# Shaping a minibinder against a Paenibacillus phosphatase

Our target is a serine/threonine protein phosphatase from Paenibacillus, and the sequence we use may cover just one domain of it.

Target sequence: MDERLNTVPCGFVSLTEELKIAEVNTTLLILLGYSEQTKLKGQPINLILSGPSRIFFNIYFTPLATLNNRVDEMFLTLQTTTGENLPVLLNAARHEINGGMRYECIVFPIRRQLEYEQQVNKAENAAVKAKYKLELLQASITHKQQIAAKLEEQIEQYDQDLLQKKLELEAIRVELAQLKRSSQTPGDRGNER

We begin with a helical minibinder of 63 residues.

Starting binder: SPPRANLTRPEARPVFAAEYRAGVRRMFPDLSDDEADRLADRDIATPAFLPYFDFFRRHVLPL

Modelled complex:
């Protein structure tokens, strides 16, 4: 391994066709907290990946690398010896070496970029959620307005029914008063005639 | 349907979820489909998983 790979500020890892660690540089060892690469050499790459990154890497890495001979800016979270997650971008190139395929990968820590992207995503999600909430409130207002209009129609009908009954009562009062006049007058004789 | 490369970010989420679930099922064949999907959905729901989804959008979805 070229000694210059041990001084660059990014991690380097070489993987076999079986996705086992063939080489790592000193920078990657320091980032992960390993004292010697002997604990990594020959081990599956999954050893240094967080649980979600194991799944993600195994779904997408080999198909992309086979299709394009490279993988660009793959987000992964590596797992350090203390169990902490280290967010990185991985760039890989696929090469044939000694009749077999090797993947030469650089690993670049991205904590600051990740924080910015998370802030943007959070703001976008909040905006979508607020818009949906507003739509629900607007629908609720429309529904209540429809109910109120229906109640106003019912009140108007009750007012008309009440007026009709008052008119009926007054007609009965008039008729009763006419009957009283007939019984109080000499109309018992009835005929005047 | 719109071409896959033209999906908006919200439209791409169910596509990612389906592919991630399929991957979890393949990696953990001892889990029932329901168990694997619950594991996949739990991962996808965490905010820390958004950068994986954004990589999918940039580099996988357009293929």
């Amino acid at each position: 391994m070229d000694e210059r790979l041990n001084t660059v500020p990014c991690g380097f890892v070489s993987l076999t066709e079986e996705l086992k660690i063939a080489e790592v540089n000193t920078t990657l060892l320091i980032l992960l907290g390993y004292s010697e690469q002997t604990k990594l050499k020959g081990q599956p790459i999954n050893l240094i990946l967080s649980g979600p990154s194991r799944i993600f890497f195994n779904i997408y890495f080999t198909p992309l690398a086979t299709l394009n001979n490279r993988v660009d800016e793959m987000f992964l979270t590596l797992q350090t010896t203390t169990g902490e997650n280290l967010p990185v971008l991985l760039n890989a190139a696929r090469h044939e070496i000694n009749g077999g395929m090797r993947y030469e990968c650089i690993v670049f820590p991205i904590r600051r970029q990740l924080e910015y992207e998370q802030q943007v995503n959070k703001a976008e999600n909040a905006a979508v959620k607020a818009k949906y909430k507003l739509e629900l409130l607007q629908a609720s207002i429309t529904h209540k307005q429809q109910i109120a209009a229906k109640l106003e129609e019912q009140i108007e009908q009750y007012d008309q029914d009440l007026l009709q009954k008052k008119l009926e009562l007054e007609a009965i009062r008039v008729e009763l008063a006419q009957l009283k006049r007939s019984s109080q007058t000499p109309g018992d004789r009835g005929n005047e005639r | 349907s719109p071409p896959r490369a033209n999906l908006t970010r919200p439209e791409a989420r169910p596509v990612f979820a389906a592919e991630y679930r399929a991957g979890v099922r393949r990696m953990f064949p001892d889990l029932s489909d329901d168990e694997a999907d619950r594991l996949a959905d739990r991962d996808i729901a965490t905010p820390a998983f958004l950068p994986y989804f954004d990589f999918f959008r940039r580099h996988v979805l357009p293929l």

The site on the target combines a helical stretch, including P52, I55, F56 and Y60, with a strand carrying M74 and F75. Along another helix lie L114, E117 and N121. The binder faces this surface mainly with its first and third helices.

All structures here are computed, so read every effect on binding as a prediction rather than a measurement. We compare each design with the baseline, meaning the best design so far.

## 1. F to L at position 55

This mutation, in the binder's third helix, is predicted to impair binding severely. The original ring rests against the target's F56, L64, E73 and M74. With leucine there, the binder has no reliable placement on the target. Leucine is still hydrophobic, so the likely problem is shape: it is smaller and lacks a flat face to span these residues. We keep phenylalanine.

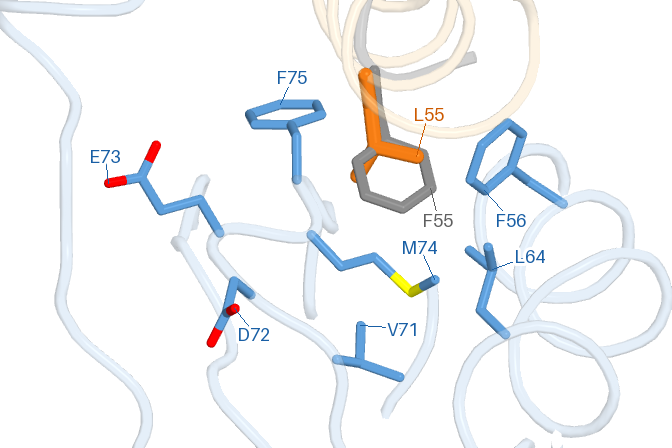
F to L at binder position 55 near target F56, L64, E73 and M74, with the old side chain gray, the new one orange and target residues blue. The close-ups each come from a single predicted structure, whose polar contacts are dashed; the description keeps to bonds found in a majority of the models.

## 2. A to D at position 48

Predicted binding stays about the same. Alanine, in the third helix, only grazes target F75, and aspartate only grazes target Q118. Elsewhere, binder M27 loses contact with target R54, and binder Y52 with target P52. Position 48 seems peripheral enough to tolerate a charge, but the baseline stands.

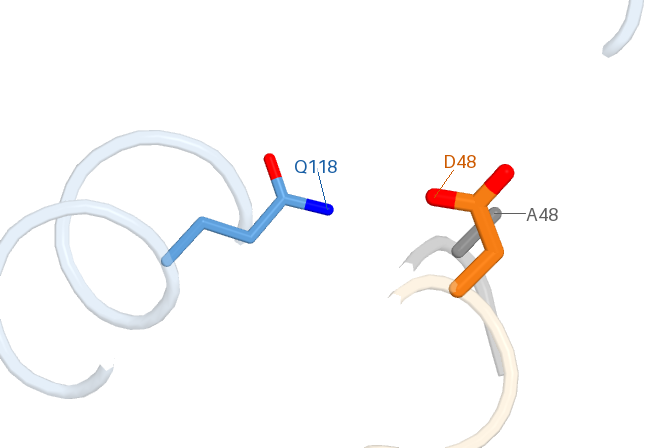
A to D at binder position 48, shown with target Q118.

## 3. Y to W at position 52

The modelled interface deteriorates. This third-helix tyrosine lies against the target's P52, S53, F56 and F75, and hydrogen bonds to target S53 and T77. Tryptophan keeps the packing partners but trades those bonds for one to the backbone of target F75. Perhaps the larger, rigid ring system fits this space awkwardly. Tyrosine stays in the baseline.

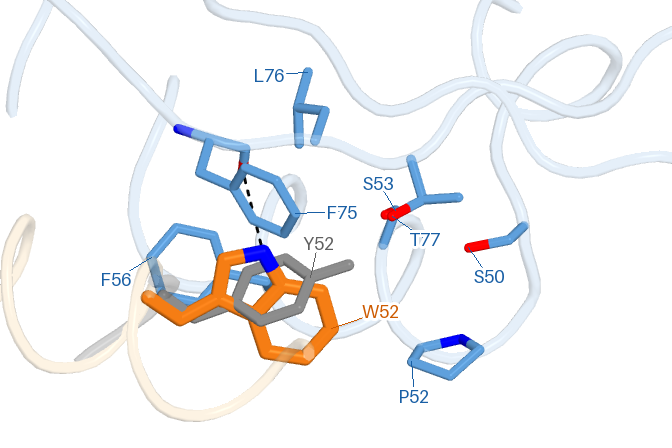
Y to W at binder position 52, among target P52, S53, F56, F75 and T77.

## 4. Y to G at position 52

With glycine, the binder is predicted to bind far more weakly. The side chain that reached between target F56 and F75 is gone, and no convincing complex emerges. We can infer that this space needs filling, although glycine's flexibility may also loosen the helix. We set this design aside.

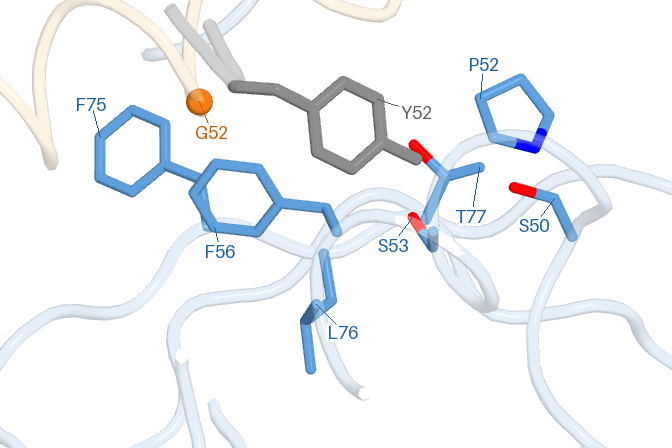
Y to G at binder position 52, with target P52, S53, F56, F75 and T77.

## 5. D to E at position 54

Here the modelled interface is essentially as good as before. Aspartate, on the third helix, hydrogen bonds to target N121, while the longer glutamate finds no lasting partner. That bond apparently contributes little, as is common where water competes for polar groups. We stay with aspartate.

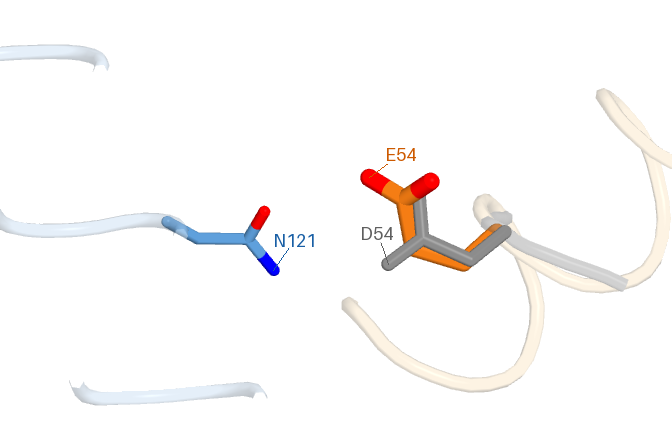
D to E at binder position 54, beside target N121.

## 6. D to Y at position 43

This mutation in the second helix is predicted to improve binding. Aspartate scarcely reaches target P52 and I55, whereas tyrosine packs against both. A broad ring plausibly suits these nonpolar side chains better than a short, charged group does.

Binder Y20 changes partners too, leaving target I59 while gaining contact with target F56 and a hydrogen bond to the backbone of target P52. Some of the benefit may come from that adjustment. Y43 enters the baseline.

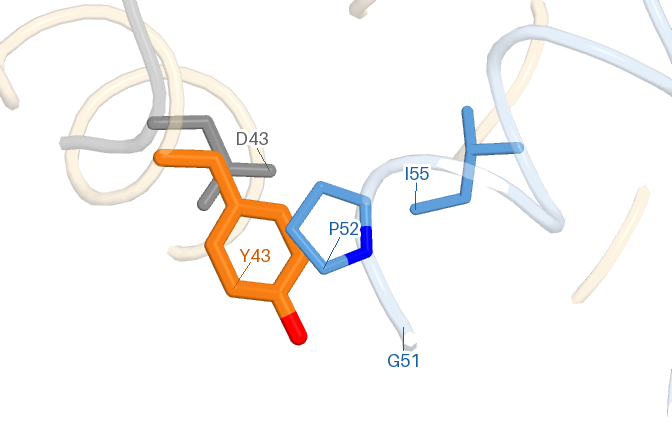
D to Y at binder position 43, next to target G51, P52 and I55.

## 7. Y to F at position 20

The modelled interface deteriorates sharply. In the baseline, this first-helix tyrosine sits against target I55 and F56 and hydrogen bonds to the backbone of target P52. Phenylalanine lacks only the hydroxyl, yet the binding arrangement becomes uncertain. That suggests the hydroxyl helps anchor the helix, and we retain it.

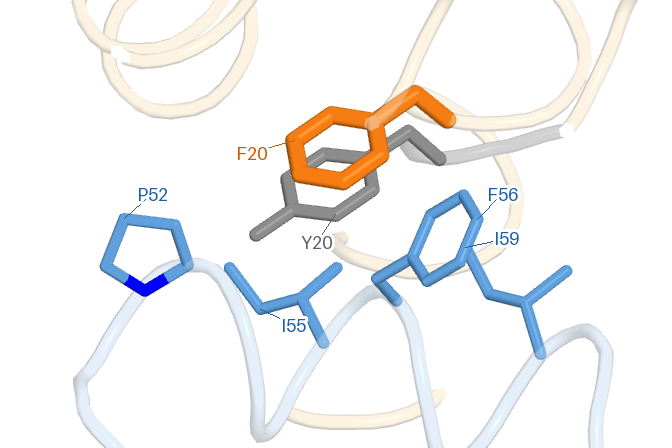
Y to F at binder position 20, with target P52, I55, F56 and I59.

## 8. V to Y at position 60

This design is predicted to bind more weakly. Valine, late in the third helix, nestles against the target's Y60. The binder's new tyrosine makes no persistent contact, and binder L63 also loses its hold on target L67. The ring may be too bulky to sit where valine does, disturbing the end of the binder. Valine remains.

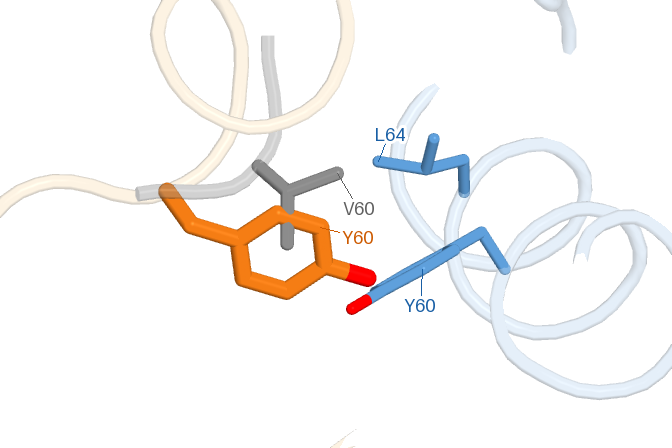
V to Y at binder position 60, near target Y60 and L64.

## 9. D to R at position 54

With arginine, the modelled interface improves. In the current baseline, the aspartate no longer has a steady partner on the target. Arginine forms a salt bridge with target E117. Its reach and positive charge probably explain the gain, since glutamate added length without helping. We carry R54 forward alongside Y43.

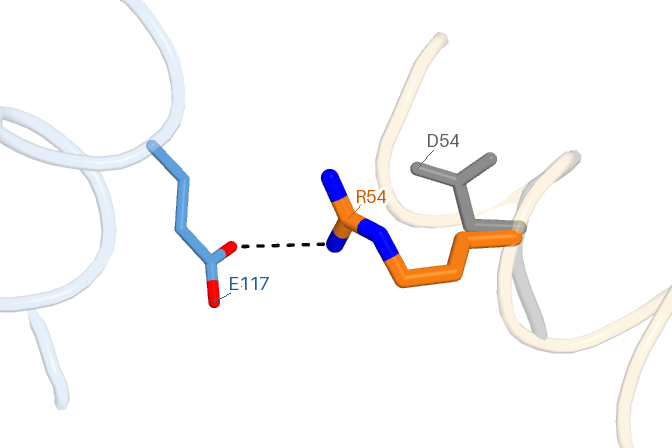
D to R at binder position 54, shown with target E117.

## 10. F to E at position 56

We see a large loss in predicted binding. The binder's F56, in the third helix, leans on the target's Y60; with glutamate, the binder has no dependable pose. Replacing an aromatic contact with a charge that prefers water is probably costly here. The baseline keeps its phenylalanine.

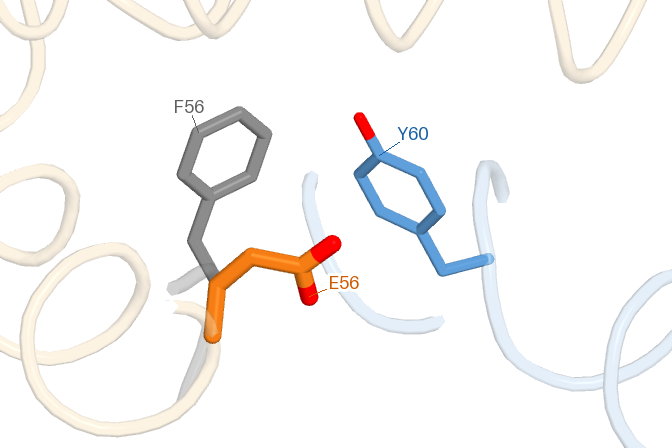
F to E at binder position 56, beside target Y60.

## 11. Y to M at position 52

The methionine design is predicted to bind more tightly. It gives up tyrosine's hydrogen bonds to target S53 and T77, along with the packing against S53, but keeps target F56 and F75 and picks up target P52. Nearby, binder F16 gains target Y60 and binder Y43 gains target G51, while binder F49 loses target P52.

Taken with tryptophan and glycine, this suggests that hydrophobic fit matters more here than hydrogen bonding. A flexible methionine may fill the space while letting its neighbours settle. M52 joins the baseline.

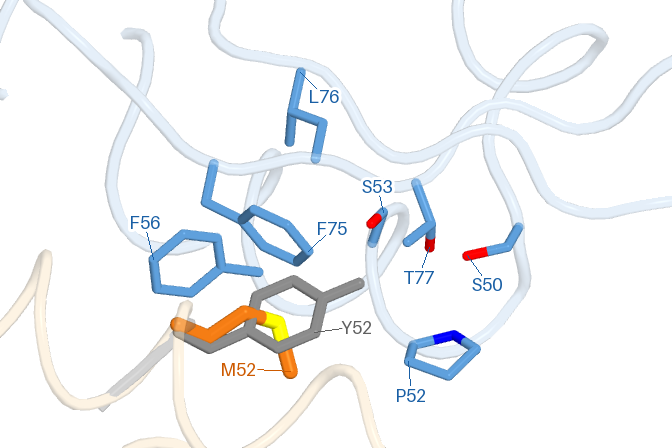
Y to M at binder position 52, among target P52, S53, F56, F75 and T77.

## 12. R to E at position 54

Reversing the charge leaves predicted binding roughly unchanged. In the baseline with M52, arginine only brushes target E117 and N121, and glutamate has no stable contact. With the salt bridge already gone, there may be little to lose. The arginine's earlier advantage seems to depend on the surrounding design, though we keep it.

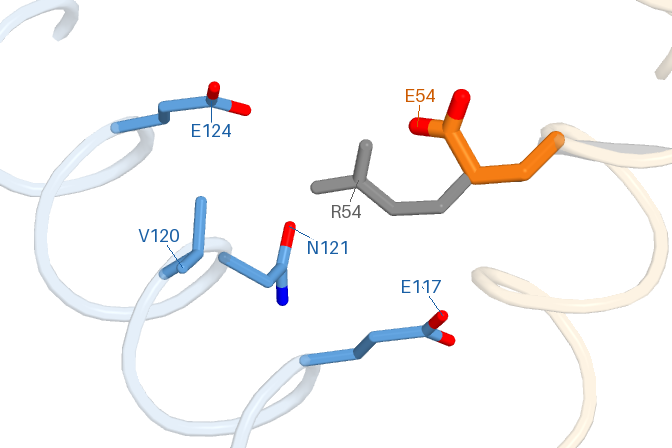
R to E at binder position 54, near target E117, V120, N121 and E124.

## 13. F to S at position 16

Serine is predicted to impair binding drastically. The first-helix phenylalanine packs against the target's F56 and Y60, and without it we get no trustworthy placement. A small polar side chain presumably leaves a gap in this aromatic cluster. F16 stays.

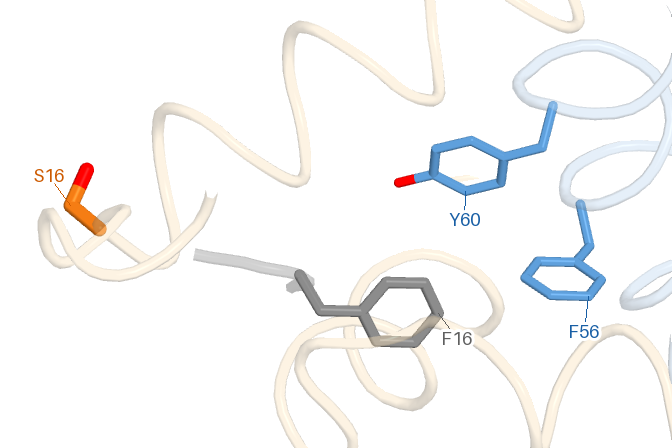
F to S at binder position 16 with target F56 and Y60, the variant overlaid on the earlier design's pose.

## 14. F to L at position 55

On the current baseline, this mutation is predicted to weaken binding greatly, as it did at the start. Phenylalanine still spans target F56, L64, E73 and M74, and leucine again leaves the complex poorly defined. The gains elsewhere apparently cannot make up for this ring, so we keep it.

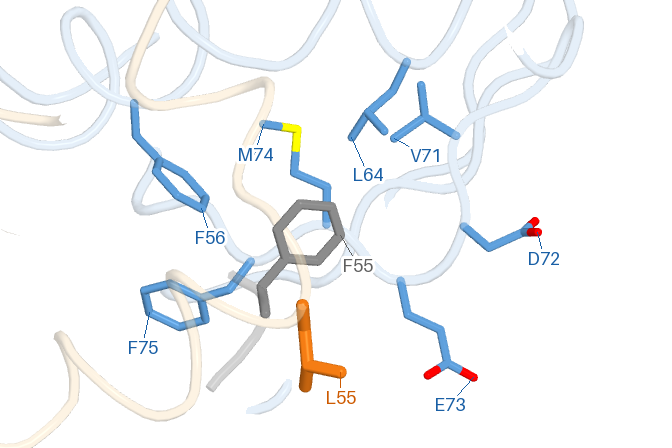
F to L at binder position 55 among target F56, L64, E73 and M74, the variant overlaid on the earlier design's pose.

## 15. A to G at position 48

The modelled interface neither improves nor deteriorates appreciably. Alanine now packs against target F75, and glycine makes only glancing contact with it. As with aspartate here, the result suggests that little depends on this methyl group. The baseline is unchanged.

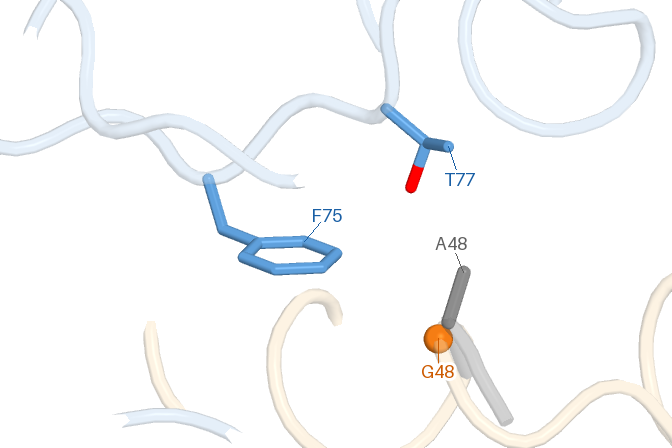
A to G at binder position 48, near target F75 and T77.

## What this target wants

The best design carries three mutations: D to Y at position 43, Y to M at position 52 and D to R at position 54. It is predicted to bind far more tightly than the starting binder, with a confidently modelled interface.

Final binder: SPPRANLTRPEARPVFAAEYRAGVRRMFPDLSDDEADRLADRYIATPAFLPMFRFFRRHVLPL

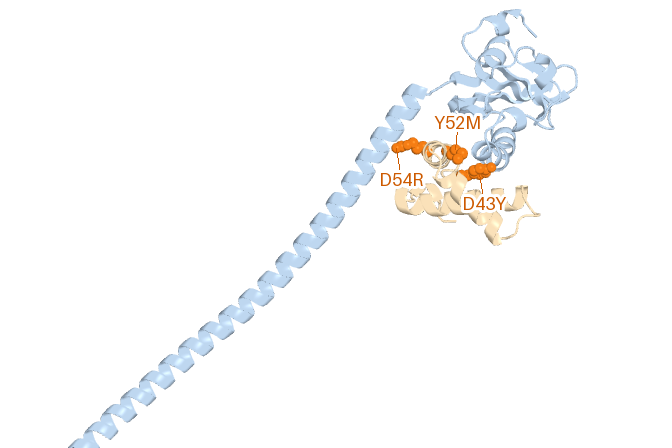
The final complex, with the target pale blue, the binder pale orange and the side chains that differ from the start as orange spheres.

The predictions favor a largely hydrophobic interface around the target's F56. On the binder, they favor aromatic rings at F16, F55 and F56, which cover the target's F56, Y60 and L64. Binder Y20 needs its hydroxyl, probably for the bond to the backbone of target P52, and binder Y43 extends the packing over target G51, P52 and I55.

Size matters as well. At binder position 52, flexible methionine does best against target F56 and F75, and at binder position 60, compact valine beats tyrosine. Binder positions 48 and 54 are more forgiving, with arginine at 54 helping in one setting only.

The changes to avoid, according to these predictions, are shrinking or charging the central aromatic side chains, removing the hydroxyl from binder Y20, emptying position 52, and putting a bulkier ring at position 52 or 60.